# Interface mutations in a minibinder against a bacterial GIY-YIG nuclease family protein

The binder covered one face of a helix, the neighbouring strand and nearby loops on its target, a bacterial GIY-YIG nuclease family protein. All structures and effects on binding described here were computed rather than measured.

Target sequence: MNAINSKTLVWHLYMVRTNRGQLYTGITQDIARRFIEHQEGGKKAAKYLRGKGPLELVFQQEIESRSAALKAEIALKKLPKQQKENLTKNSGRLKPDDLKAFQKK

Starting binder, 89 residues: SEEERERLRRRIRRLERLLARAMRTYKERVEERRAFEREAERLAGGLSGGERRTVRRILESKKELERANFEIYLEVKRYLEEARARLAQ

Predicted structure:
């Protein structure tokens, strides 16, 4: 059983913290490129993040497909801020129960 | 033109600040992972099988974040080197 080259098939769910402590959630196939796009601003950066640097990458989770990553992004955005903060500090991953809500429906 | 060169110099200064910050962020993730490893070792004999699996998942997540922040550092360094090379032309 050989894994497919994970670099080209792997999506990342991530969170970025702004200079004021706000959290931004997104998905990408290239964390470093996307983060630097946000940090440098301009047309490629998310509008929400412009002018809010310095930014910090505070969460990432590899997800096997774009469809699953989109569903995970929706689930993460629905979480109260305190639960998002817990992901950045202690648990490090969406828990299985959090993931069930978007994978089934 | 000198205006283009001045814009490039400003970008270089921004990249230098970002590089320093990326290194600090990476070091913070390293220390957080190490602190978690020490606590996990301290608790090891008292953990159930389920608790041990959870600890491993958390540790792997911390290692992944550490690696991602190091990748950011490396990419900023590459952009900085490219910008400096352009200025030298």
């Amino acid at each position: 059983m050989n894994a497919i080259n994970s670099k080209t098939l792997v999506w990342h769910l991530y969170m970025v913290r702004t200079n004021r402590g706000q959290l931004y959630t997104g998905i990408t196939q290239d964390i470093a490129r996307r983060f630097i796009e946000h940090q440098e601003g301009g047309k490629k950066a998310a509008k929400y993040l412009r002018g809010k640097g310095p930014l910090e990458l505070v969460f990432q989770q590899e997800i096997e497909s774009r469809s699953a990553a989109l569903k995970a992004e929706i689930a993460l955005k629905k979480l109260p801020k305190q639960q998002k903060e817990n992901l950045t500090k202690n648990s490090g991953r969406l828990k299985p129960d959090d993931l069930k809500a978007f994978q089934k429906k | 033109s000198e205006e283009e060169r001045e814009r490039l110099r400003r970008r270089i200064r921004r990249l230098e600040r970002l590089l320093a910050r990326a290194m600090r962020t990476y070091k913070e993730r390293v220390e957080e992972r190490r602190a978690f490893e020490r606590e996990a070792e301290r608790l090891a004999g008292g953990l159930s099988g389920g608790e041990r699996r959870t600890v491993r998942r958390i540790l792997e997540s911390k290692k992944e974040l550490e690696r991602a922040n190091f990748e950011i550092y490396l990419e900023v360094k590459r952009y900085l080197e490219e910008a400096r090379a352009r200025l030298a032309q």

Each mutant was compared with its parent, the best design at that point. Mutations were carried forward only where stated.

## R29I + L65I

Binder R29 formed a salt bridge with target E56, and binder L65 rested on target strand residues L57, V58 and F59. Predicted affinity fell. I65 kept those partners, but I29 made no lasting contact, the binder shifted, and its E64 lost a salt bridge to target R93. Lost charge pairing may have contributed.

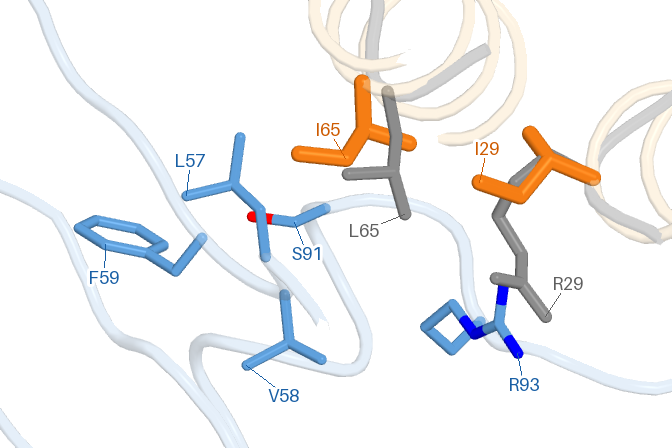
R29I and L65I near target L57, V58 and F59, with the old binder overlaid on the new pose, old side chains gray, new ones orange and target residues blue. Dashes in these pictures mark polar contacts in a single prediction; only those that persist from model to model count as bonds in the text.

## S61Y

Binder S61 lay against target G92 and R93, hydrogen bonding to the G92 backbone. Predicted binding was essentially unchanged. The tyrosine met target Q61 instead, suggesting that the serine's contacts were replaceable.

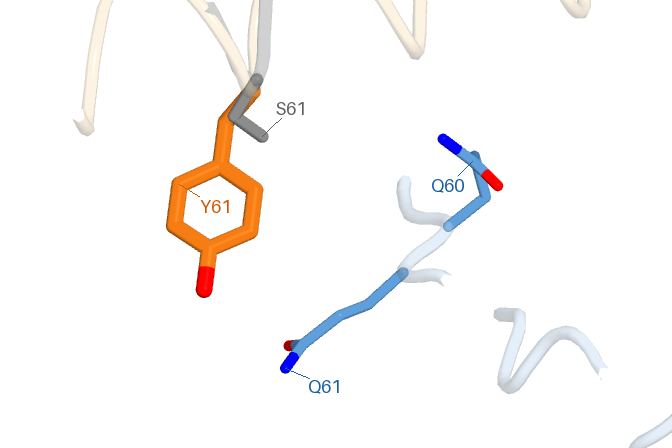
S61Y beside target Q60 and Q61, with the old binder overlaid on the new pose.

## L18K + E28Y

On binder helix 1, L18 contacted target Q39, while E28 sat near the like-charged target E56. The mutant was a far poorer predicted binder and could not be placed reliably. Putting a charge at a packing position may have been costly, but neither mutation was tested alone.

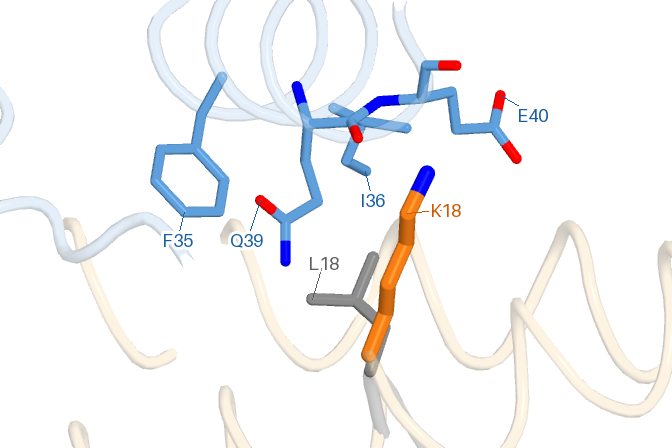
L18K, overlaid on the parent's pose, near target F35, I36, Q39 and E40.

## S61N + I72L

On binder helix 2, S61 bonded to the target G92 backbone, and I72 nestled against target A32, F35 and L57. The modelled interface deteriorated. N61 only grazed target Q60, while L72 kept the same partners. In a shifted pose, binder F36 reached target L94, but binder E64 lost its salt bridge to target R93. Leucine's different branching may have suited the hydrophobic patch less well.

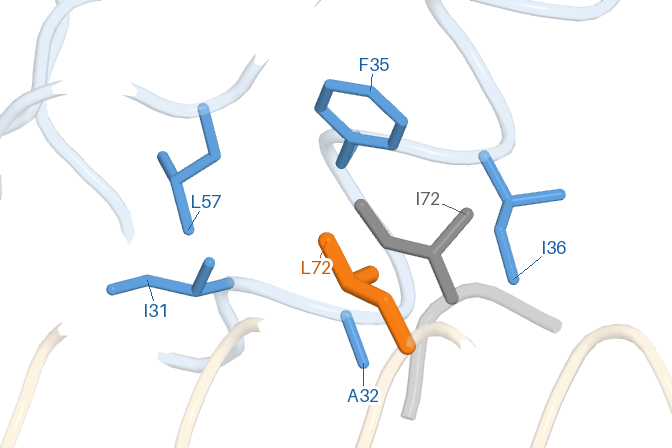
I72L among target A32, F35, I36 and L57.

## R57D + K62T

Binder R57 and K62 made glancing contact with target R93 and K89, respectively. Predicted binding was reduced. D57 had no stable partner, and T62 just reached target S91. Such marginal contacts did not explain the loss.

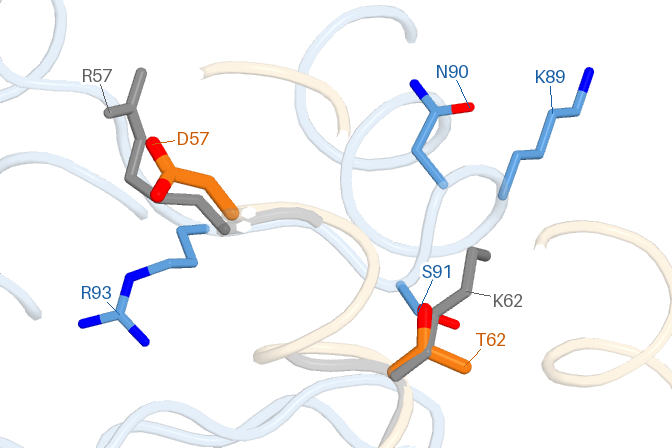
R57D and K62T near target K89, N90, S91 and R93.

## R21Y + S61A

Binder R21 lay against target loop residue P54, and binder S61 against target G92 and R93. Predicted affinity rose sharply, and this mutant became the parent. Y21 still covered P54, whereas A61 made no persistent contact. Aromatic rings often stack well on proline, and alanine favors helices more than serine does, so either mutation could have helped.

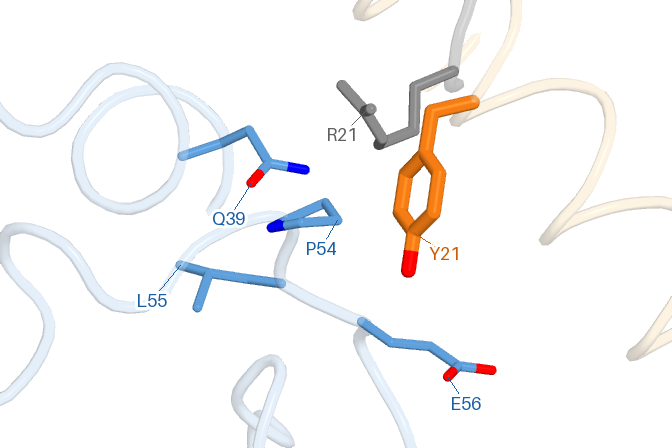
R21Y beside target Q39, P54, L55 and E56.

## R14L + N69Y

In the new parent, binder R14 formed a salt bridge with target E40, and binder N69 hydrogen bonded to the target L57 backbone. The modelled interface deteriorated severely, leaving the binder's placement uncertain. Removing a charge pair while adding a bulky ring beside the strand was a plausible cause.

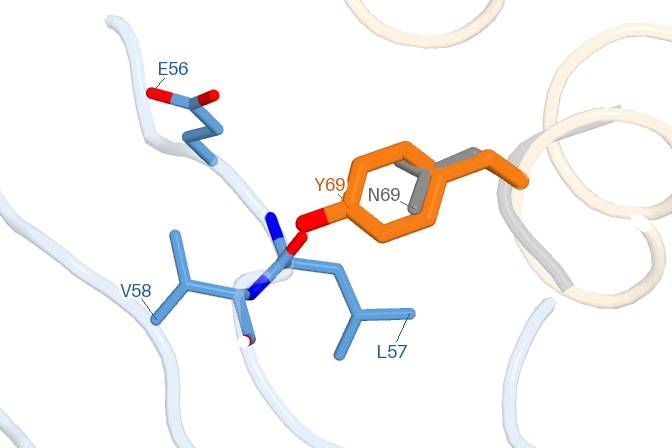
N69Y, overlaid on the parent's pose, near target E56, L57 and V58.

## I58W

Binder I58 contacted target L94. Predicted affinity stayed about level. The tryptophan reached target F102 as well as L94, and the pose shifted, so the added hydrophobic contact brought no evident benefit.

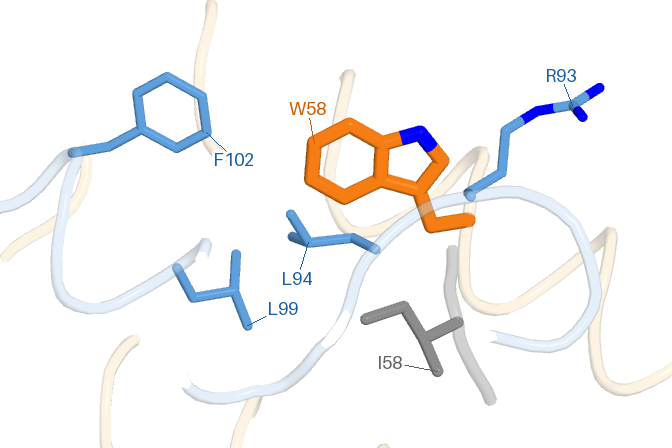
I58W near target L94, L99 and F102, with the old binder overlaid on the new pose.

## E39L + T54V

Neither E39 on binder helix 1 nor T54 on helix 2 touched the target consistently. Predicted binding was greatly reduced, and no dependable pose emerged. The contacts offered no explanation, although an effect on the binder's own fold was possible.

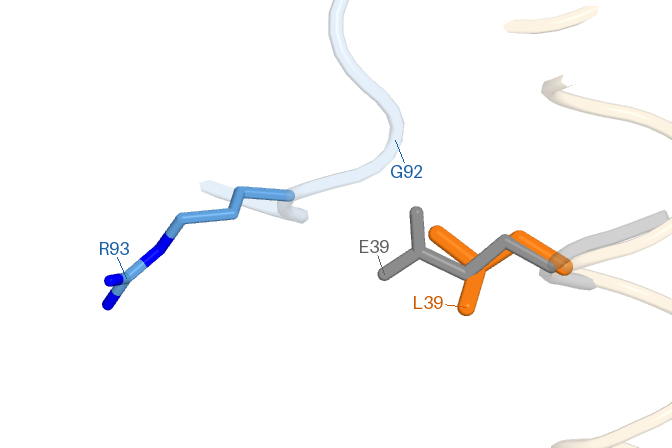
E39L, overlaid on the parent's pose, near target G92 and R93.

## E75L

Binder E75 leaned on I36 of the target helix. The mutant was a better predicted binder and became the parent. L75 contacted target A32 as well as I36, and probably matched these nonpolar side chains better than a charged glutamate had.

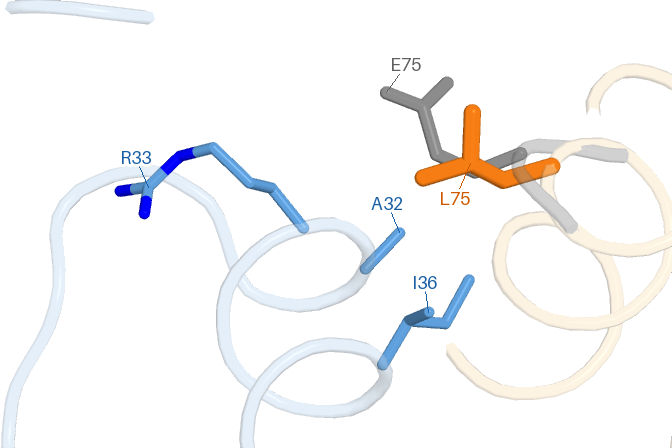
E75L against target A32, R33 and I36.

## E39Y + I72L

Binder E39 now skimmed target G92, R93 and L94, while binder I72 sat on target A32, F35 and L57. Predicted affinity fell steeply. Y39 only brushed target L94, and L72 exchanged target L57 for I36. Both mutants containing I72L had thus fared poorly, consistent with a preference for isoleucine, although each carried another mutation.

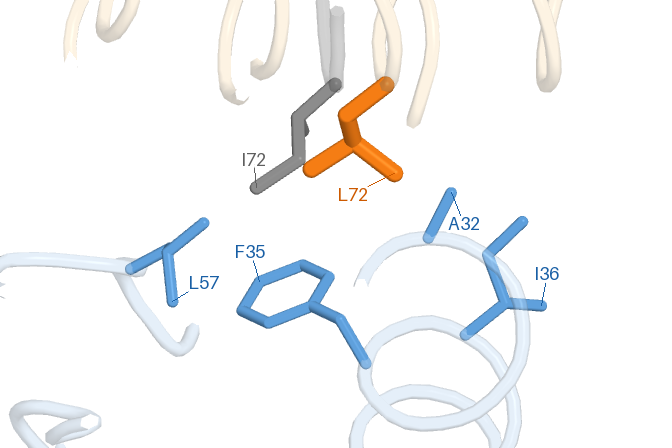
I72L beside target A32, F35, I36 and L57.

## Y21L + E64H

Binder Y21 covered target P54, and binder E64 hydrogen bonded to target Q60. The result was a poorer predicted binder. L21 stayed on P54, but H64 only fringed target Q60 and E62, and binder N69 lost its bond to the target L57 backbone. The missing hydrogen bonds may have mattered, though the two mutations' effects could not be separated.

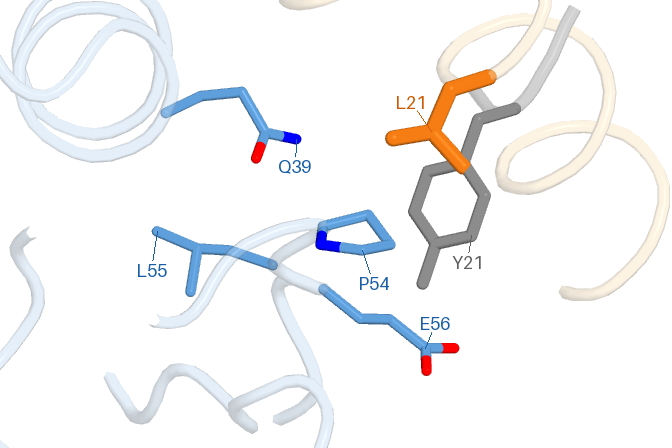
Y21L beside target Q39, P54, L55 and E56.

## Y21R + E39A

Binder Y21 rested on target P54, with binder E39 at the margin of target G92, R93 and L94. Predicted binding was reduced. R21 maintained the proline contact, while A39 had no regular partner. These small contact changes did not identify a cause.

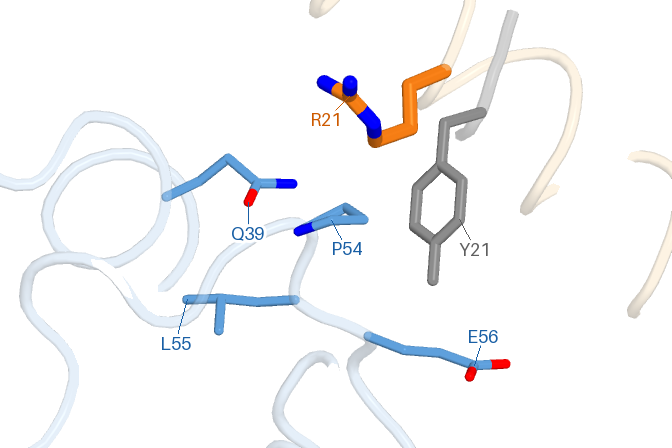
Y21R near target Q39, P54, L55 and E56.

## L65R

Binder L65 lay across target L57, V58 and F59. The modelled interface deteriorated greatly. R65 hydrogen bonded to target S91 and the V58 backbone, but the leucine's packing was gone, and binder T25 and N69 lost their contacts with the strand. The new polar bonds apparently could not replace hydrophobic coverage.

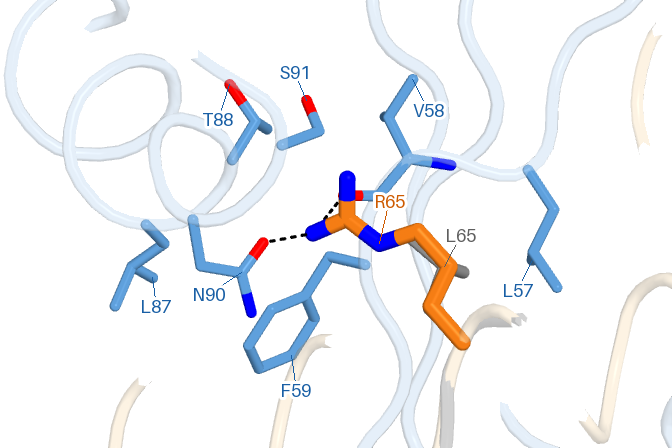
L65R near target L57, V58, F59 and S91.

## E28R + V76T

Binder E28 sat close to the similarly negative target E56, and binder V76 contacted target I36. Predicted binding was improved, and both mutations were carried forward. R28 formed a salt bridge with E56, while T76 scarcely reached I36. Binder R29 gained a hydrogen bond to the target L57 backbone as binder N69 lost its own, and binder T25 left E56. Turning repulsion into attraction was the likeliest reason, though E28R was not tested alone.

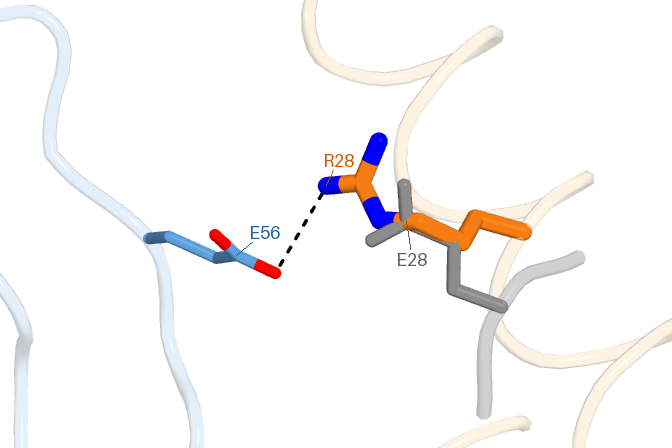
E28R beside target E56.

## Y21R

Binder Y21 still lay against target P54. With arginine restored, predicted binding was about unchanged. R21 kept the proline contact, so the ring appeared dispensable in this parent. This hinted that S61A contributed to the earlier gain and E39A to the earlier loss, although the backgrounds differed.

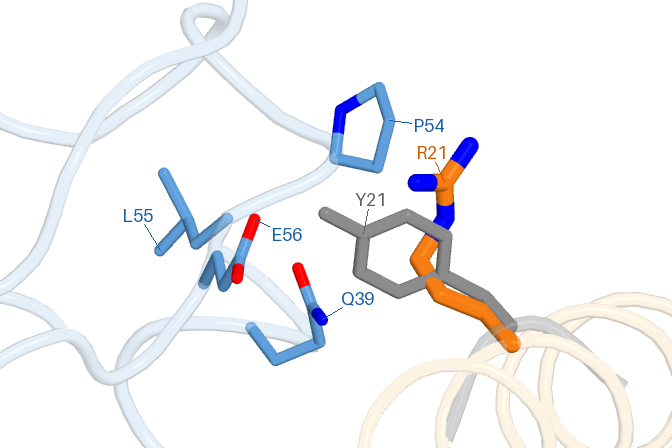
Y21R alongside target Q39, P54, L55 and E56.

## Final design and interface preferences

The best design carried R21Y + E28R + S61A + E75L + V76T. It was a far better predicted binder than the starting design, with a confidently modelled interface.

Final sequence: SEEERERLRRRIRRLERLLAYAMRTYKRRVEERRAFEREAERLAGGLSGGERRTVRRILEAKKELERANFEIYLLTKRYLEEARARLAQ

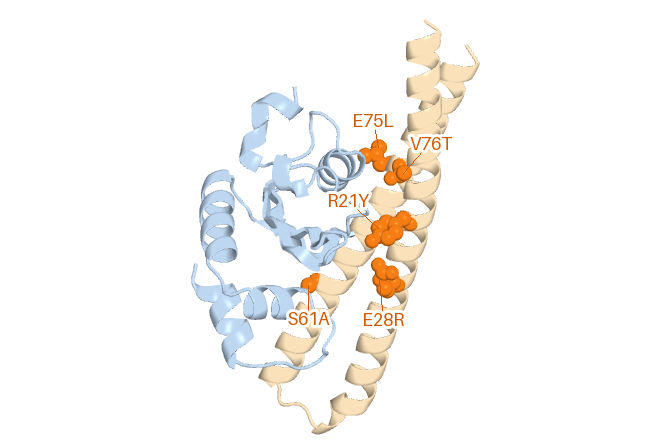
The final complex, with the target pale blue, the binder pale orange and side chains that differ from the start shown as orange spheres.

The predictions favored a nonpolar stripe along binder helix 2. L65 covered target L57, V58 and F59, I72 spanned target A32, F35 and L57, and L75 and Y79 flanked target I36. Single mutations supported leucine over arginine at position 65 and over glutamate at 75. Alanine sufficed at position 61.

On binder helix 1, they favored positive side chains facing the target's glutamates: R11 and R14 toward E40, and R28 and R29 toward E56. Between them, binder L18 covered target Q39, and either tyrosine or arginine at binder position 21 served against target P54.

The predictions argued most directly against putting a charge at binder position 65, and gave no reward for aromatic bulk at 58 or 61. Paired mutations also suggested avoiding I72L and replacement of binder R14, L18, R29, E64 or N69. Every mutant that altered binder E39 had lower predicted affinity despite that residue's slight contact, so peripheral positions could not be assumed free to change.